Interviewer: What surface does the binder cover?

Designer: A mostly helical face of a bacterial DnaJ domain-containing protein, with nonpolar side chains bordered by charged ones. Every structure and binding outcome here is a prediction, with no measurement behind it.

Interviewer: The target is: LKSAFNEHKENLNDVFEVAKDFLKEVPLPKNERLNVLRVLVFMALIDAEFNAKKRELLEQIARAFNIAKSELEAFIESLSRLKSPKKELNENEAYALLELKAGASLSEVKKQYRALAKKYHPDILNANNVSEEELKKGVEQFQKINEAYEFLKKKLS

The starting binder is: MEEEEIEKIIIIAFRELIKIVARYSGKSKKAIRIAQKFLEELAELGPSDKIIKIFKKLIKEAKKED

Folding the sequences together gives this model.
């Protein structure tokens, strides 16, 4: 009976301690800790639902591994792209994604990118309590504007 | 994603974990035990009950292949 209450609290602390105990038994250099974390992220993504609880658990493991949250987020983003085939952009598509006319200057591209990134940033979408479907679409749009920006930045610099 | 495709992917992921552990534990049977304990203790992170059954089957098979 107590185990139900303790299980909830201990799940978060247990994951951190599990990861620390693993490293005590198998001391790994950082590059191998990153490889283990990549495997865990991949396994979490293969299940159909990658939810906030799984993200929290991965953050605890990363903390125990002394891996920065930004590195974990990079793995999640990188492995999430493997689910979607990447299509090559052309210049006109990149301008359209940024809601600009073709031929816009790099200064205009940067300004527009900042505006769109703020609008579609996952942290901003979560703060606005959008539905799960709206969040998914917003994250996909965020990915598209990032790709369009990098394409135009490279071409116009 | 189909159950067979998911199973193949899990096999690949588990084998990669075992390879990493074996490099730093020195023995493949010990590496399997350590990897099994680690993944079982992380059950809420991991896959559904169906996939957990696949894990247990793979761990049992891996213990026979030393």
């Amino acid at each position: 009976l107590k185990s139900a209450f303790n299980e909830h609290k201990e799940n978060l602390n247990d994951v951190f301690e599990v990861a620390k105990d693993f490293l005590k038994e198998v001391p790994l250099p950082k590059n191998e800790r990153l490889n283990v974390l990549r495997v865990l992220v991949f396994m979490a993504l293969i299940d159909a639902e990658f939810n906030a609880k799984k993200r929290e658990l991965l953050e605890q493991i990363a903390r125990a591994f002394n891996i920065a949250k930004s590195e974990l987020e990079a793995f999640i983003e990188s492995l999430s792209r493997l689910k979607s085939p990447k299509k090559e952009l052309n210049e006109n598509e990149a301008y359209a994604l940024l809601e600009l006319k073709a031929g816009a200057s790099l200064s205009e591209v940067k300004k527009q990118y900042r505006a769109l990134a703020k609008k579609y940033h996952p942290d901003i979408l979560n703060a606005n309590n959008v539905s799960e479907e709206e969040l998914k679409k917003g994250v996909e749009q965020f990915q598209k504007i990032n790709e369009a920006y990098e394409f135009l930045k490279k071409k116009l610099s | 994603m189909e159950e067979e495709e998911i199973e193949k992917i899990i096999i690949i992921a588990f084998r990669e974990l075992i390879k990493i552990v074996a490099r730093y534990s020195g023995k493949s049977k010990k590496a399997i035990r350590i990897a099994q304990k680690f993944l079982e203790e992380l059950a809420e992170l991991g896959p559904s009950d169906k996939i957990i059954k696949i894990f247990k089957k793979l761990i049992k098979e891996a213990k026979k292949e030393d």

The first variant changes the binder's Y to F at position 24, L to Y at 42 and L to V at 45. What happens?

Designer: Y24 touches target L28, P29 and E32, while L42 and L45 meet a nonpolar patch around target L40. The variant is predicted to destabilize the complex. No reliable pose emerges, and no single substitution can be blamed.

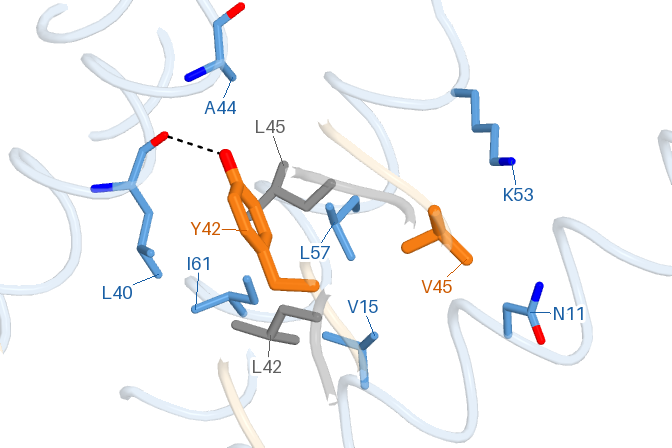
L to Y at 42 and L to V at 45 near target L40 and L57, with old side chains gray, new ones orange and target residues blue. The close-ups each come from a single predicted structure, whose polar contacts are dashed; some don't hold up in repeat predictions, and the text doesn't count them.

Interviewer: I to G at 34, with F to M at 38?

Designer: Both original residues rest on target F22. The pair is predicted to destabilize the complex, leaving its arrangement uncertain. Glycine removes a side chain and may loosen the second helix.

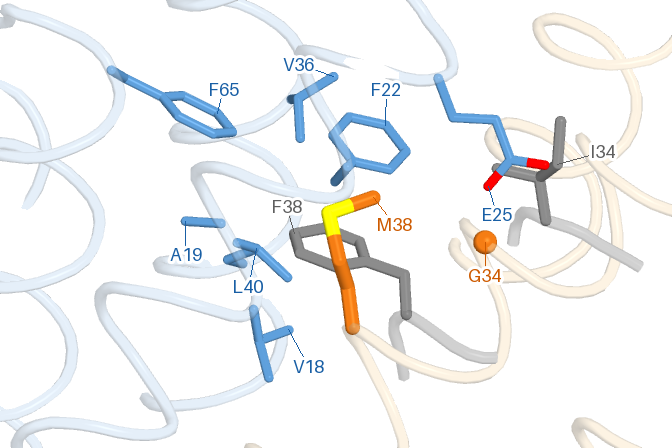
I to G at 34 and F to M at 38, overlaid on the earlier pose near target V18 and F22.

Interviewer: Y to F at 24, F to L at 38 and L to S at 42?

Designer: Y24 meets target P29; F38 and L42 share target V18 and L40. Destabilization is predicted, without a trustworthy pose. Smaller side chains, one polar, may cover that patch poorly.

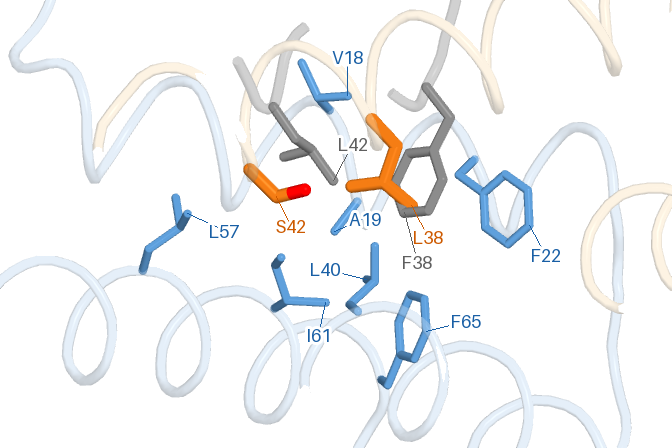
F to L at 38 and L to S at 42 near target V18 and L40.

Interviewer: L to Y at 45, with G to N at 46?

Designer: In this binder loop, L45 touches target L40, L57 and L58, and G46 grazes D47 and K54. The variant is predicted to destabilize the complex greatly, and its placement is unresolved. Tyrosine may be too bulky, or the turn may need glycine.

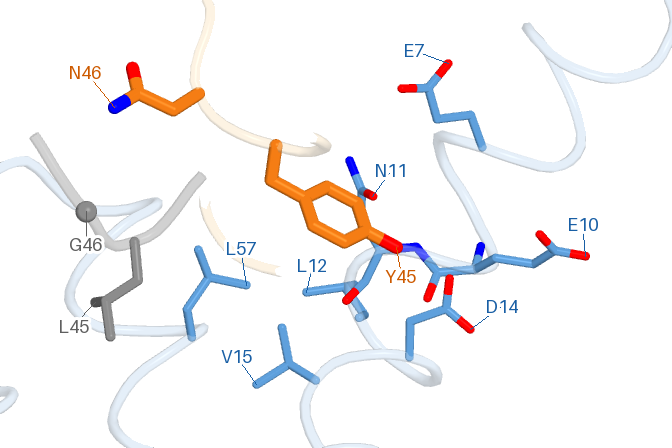
L to Y at 45 and G to N at 46, overlaid on the earlier pose near target V15 and L57.

Interviewer: Y to N at 24 alone?

Designer: The ring lies against target L28, P29 and E32. Replacing it is predicted to stabilize the complex, so this becomes the working design. N24 gives up P29 but hydrogen bonds to E32, suggesting that a small polar group suits this edge.

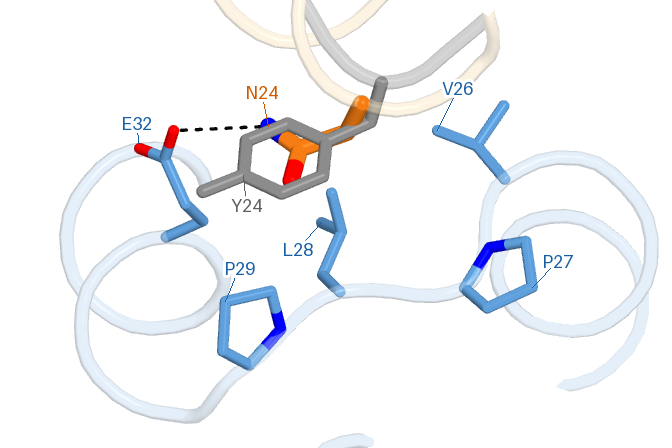
Y to N at 24 beside target L28, P29 and E32.

Interviewer: I to L at 9, with V to I at 21?

Designer: In the first helix, I9 touches target F42 and I46, and V21 touches F22. Together the substitutions are predicted to stabilize the complex, and both are kept. L9 retains its partners while I21 also reaches target V26. Fuller packing may outweigh a lost hydrogen bond from binder S48 to target D47.

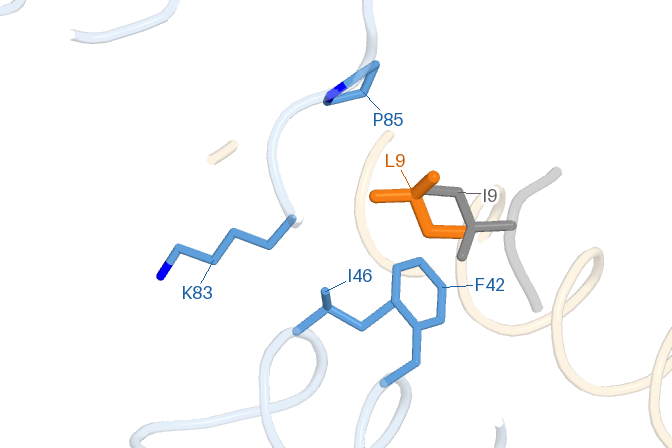
I to L at 9 beside target F42 and I46.

Interviewer: L to F at 9, with E to L at 41?

Designer: L9 sits on target F42 and I46, and E41 on V18. The prediction is a less stable complex. F9 adds target P122 and F142, and L41 adds A19, L40 and I61, but the binder shifts, taking its F38 and L42 off V18. The new contacts may come at the expense of existing packing.

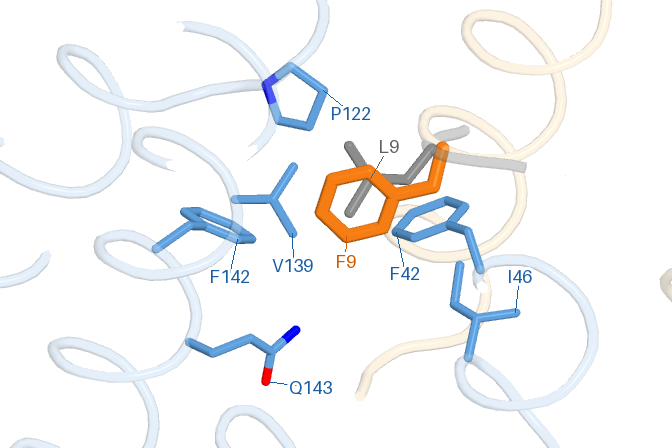
L to F at 9 near target F42, P122 and F142, with the old binder overlaid on the new pose.

Interviewer: K to D at 8, with I to L at 10?

Designer: K8 has no lasting partner, and I10 touches target I46. This pair is predicted to stabilize the complex and joins the working design. D8 forms a salt bridge with target R114, L10 adds M43, and binder E4 pairs with target K110 and R114. Acidic side chains probably complement this basic patch.

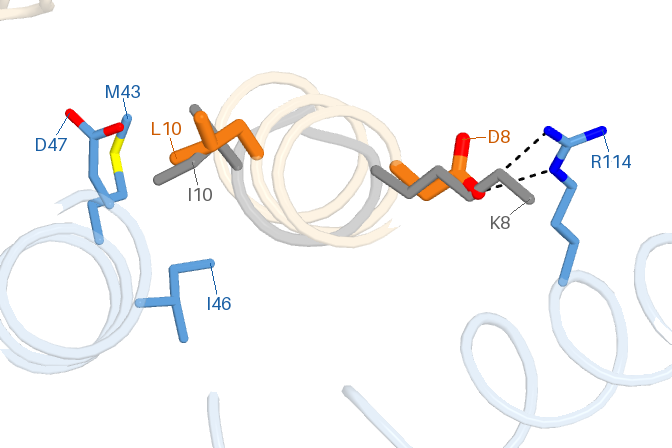
K to D at 8 and I to L at 10 near target R114 and M43, with the old binder overlaid on the new pose.

Interviewer: E to V at 5, I to K at 6 and I to G at 34?

Designer: E5 pairs with target K153 but lies near the like-charged E150. I6 brushes target I46 and D47, and I34 rests on F22 and E25. The trio is predicted to destabilize the complex. V5 meets target Y113 and R114, K6 only skims I46, and G34 hardly reaches its partners. That lost packing may matter, as may binder E4 losing target K110.

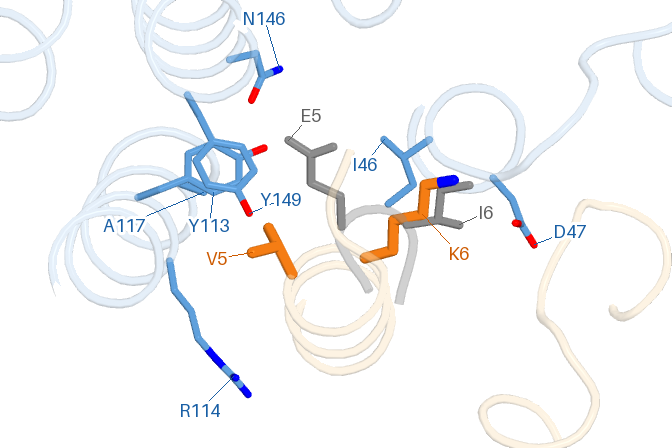
E to V at 5 and I to K at 6 near target Y113, R114 and I46.

Interviewer: R to E at 23, with L to I at 45?

Designer: R23 forms a salt bridge with target E32, and L45 now touches A44, K54 and L58. Predicted stability is essentially unchanged, so the working design stays. I45 meets target L57 and L58, while binder positions 20, 23 and 24 lose interactions with E32. Either those are dispensable or the new packing compensates.

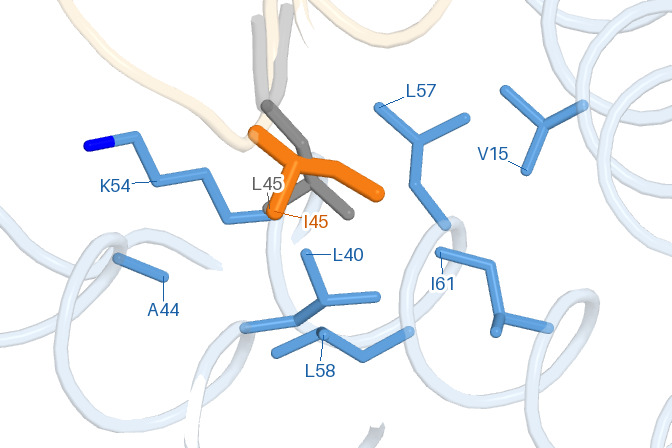
L to I at 45 near target L57 and L58.

Interviewer: F to N at 14?

Designer: F14 has no consistent target contact. The substitution is predicted to destabilize the complex. N14 has none either, and small packing shifts elsewhere explain little. Phenylalanine may support the binder's own fold.

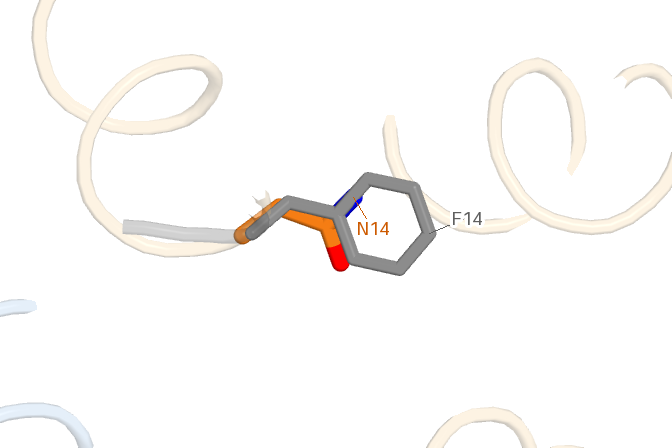
F to N at 14, with no target residue close enough to draw.

Interviewer: I to K at 20, L to V at 45 and I to K at 51?

Designer: I20 touches target E32, N35 and V36, L45 meets L58, and I51 grazes M43. A large destabilization is predicted, with no dependable pose. Lysines may be costly to bury where isoleucines sit.

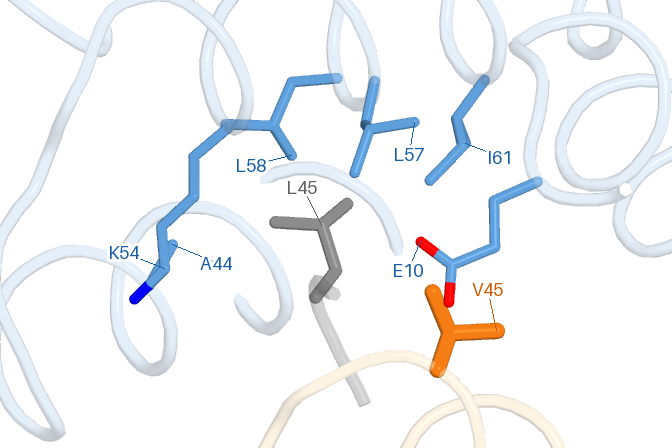
L to V at 45, overlaid on the earlier pose near target K54 and L58.

Interviewer: E to D at 2, E to V at 5 and I to K at 6?

Designer: E2 and E5 pair with target K153, E5 lies near E150, and I6 brushes I46 and D47. These are predicted to stabilize the complex, and all carry forward. D2 keeps K153 and gains a backbone hydrogen bond to E150. V5 packs against target N146, Y149 and E150, presumably easing repulsion, and K6 hydrogen bonds to D47's backbone. V5 and K6 fare differently alongside G34, so that glycine may be harmful, D2 helpful, or both.

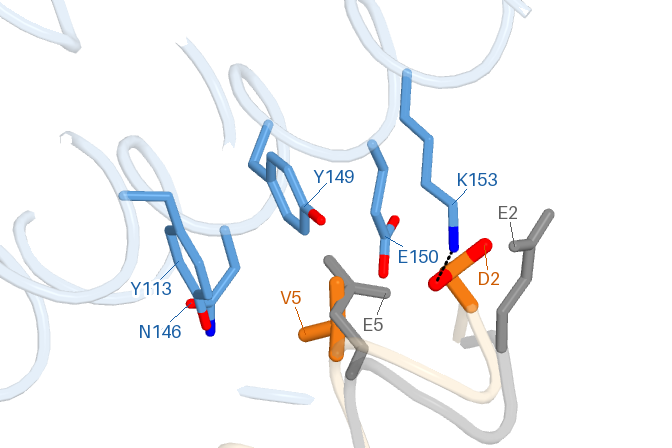
E to D at 2 and E to V at 5 near target Y149, E150 and K153.

Interviewer: I to G at 20, with F to R at 38?

Designer: I20 covers target N35 and V36; F38 covers V18, F22 and L40. The complex is predicted to be strongly destabilized, and no convincing pose forms. Glycine likely leaves a gap, while arginine brings charge to a nonpolar patch.

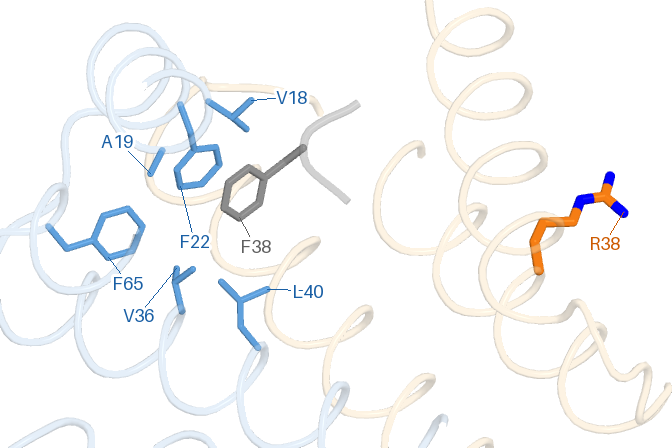
F to R at 38, overlaid on the earlier pose near target V18, F22 and L40.

Interviewer: F to M at 38, with L to M at 45?

Designer: F38 has those same partners, and L45 now touches target L57, L58 and I61. The pair is predicted to destabilize the complex. The binder shifts, M38 meets target L40 and I61, and M45 has no steady partner. Flexible methionines may anchor it less well.

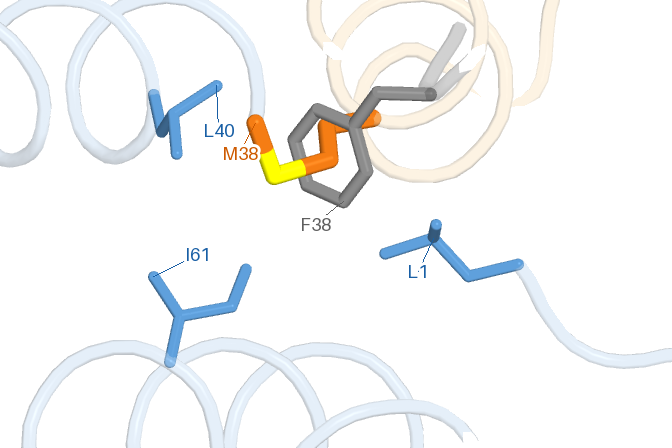
F to M at 38 near target L40 and I61, with the old binder overlaid on the new pose.

Interviewer: K to S at 27, F to M at 38 and E to A at 44?

Designer: K27 has no regular partner, F38 spans its patch, and E44 skims target K53, K54 and L57. Again, destabilization is predicted. S27 and A44 engage little, M38 keeps only target F22, and binder L39 and L42 lose target M43 and L40. The ring's breadth seems to matter, though no variant changes it alone.

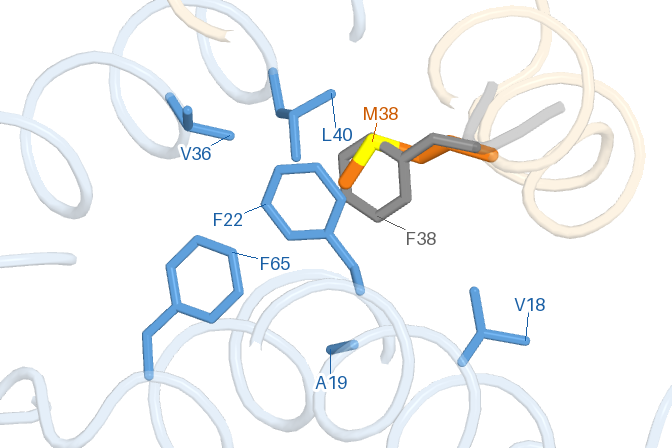
F to M at 38 near target V18, F22 and L40.

Interviewer: Which design is best overall?

Designer: The one carrying D2, V5, K6, D8, L9, L10, I21 and N24. Its complex is confidently modelled and predicted to be far more stable than the starting one: MDEEVKEDLLIIAFRELIKIIARNSGKSKKAIRIAQKFLEELAELGPSDKIIKIFKKLIKEAKKED

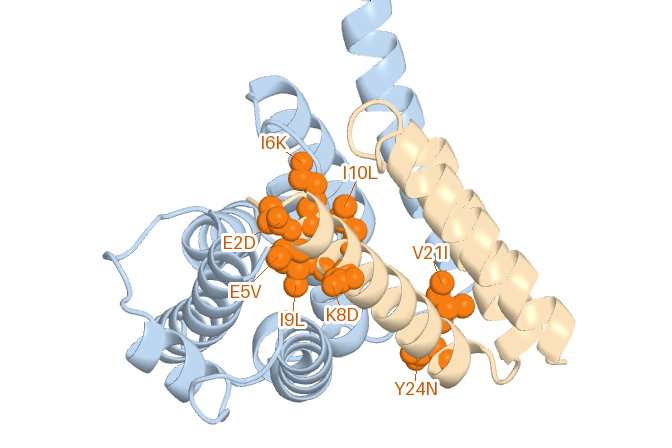
The final complex, target pale blue and binder pale orange, with changed side chains as orange spheres.

Interviewer: What does this target want from a binder?

Designer: The predictions favor nonpolar packing with matched polar edges. Binder L9, L10 and A13 cover target F42, M43 and I46, and I20 covers V36. I21, I34 and F38 gather around target F22, while L42 meets L40, and leucine or isoleucine at 45 meets L57 and L58.

At the edges, they favor acids at binder positions 2, 4 and 8 facing target K110, R114 and K153, and asparagine at 24 beside E32. Keep binder F14, too. Avoid glycine or charge at the packing positions 20, 34 and 38, and bulk that displaces the binder, though these cautions rest on combined substitutions.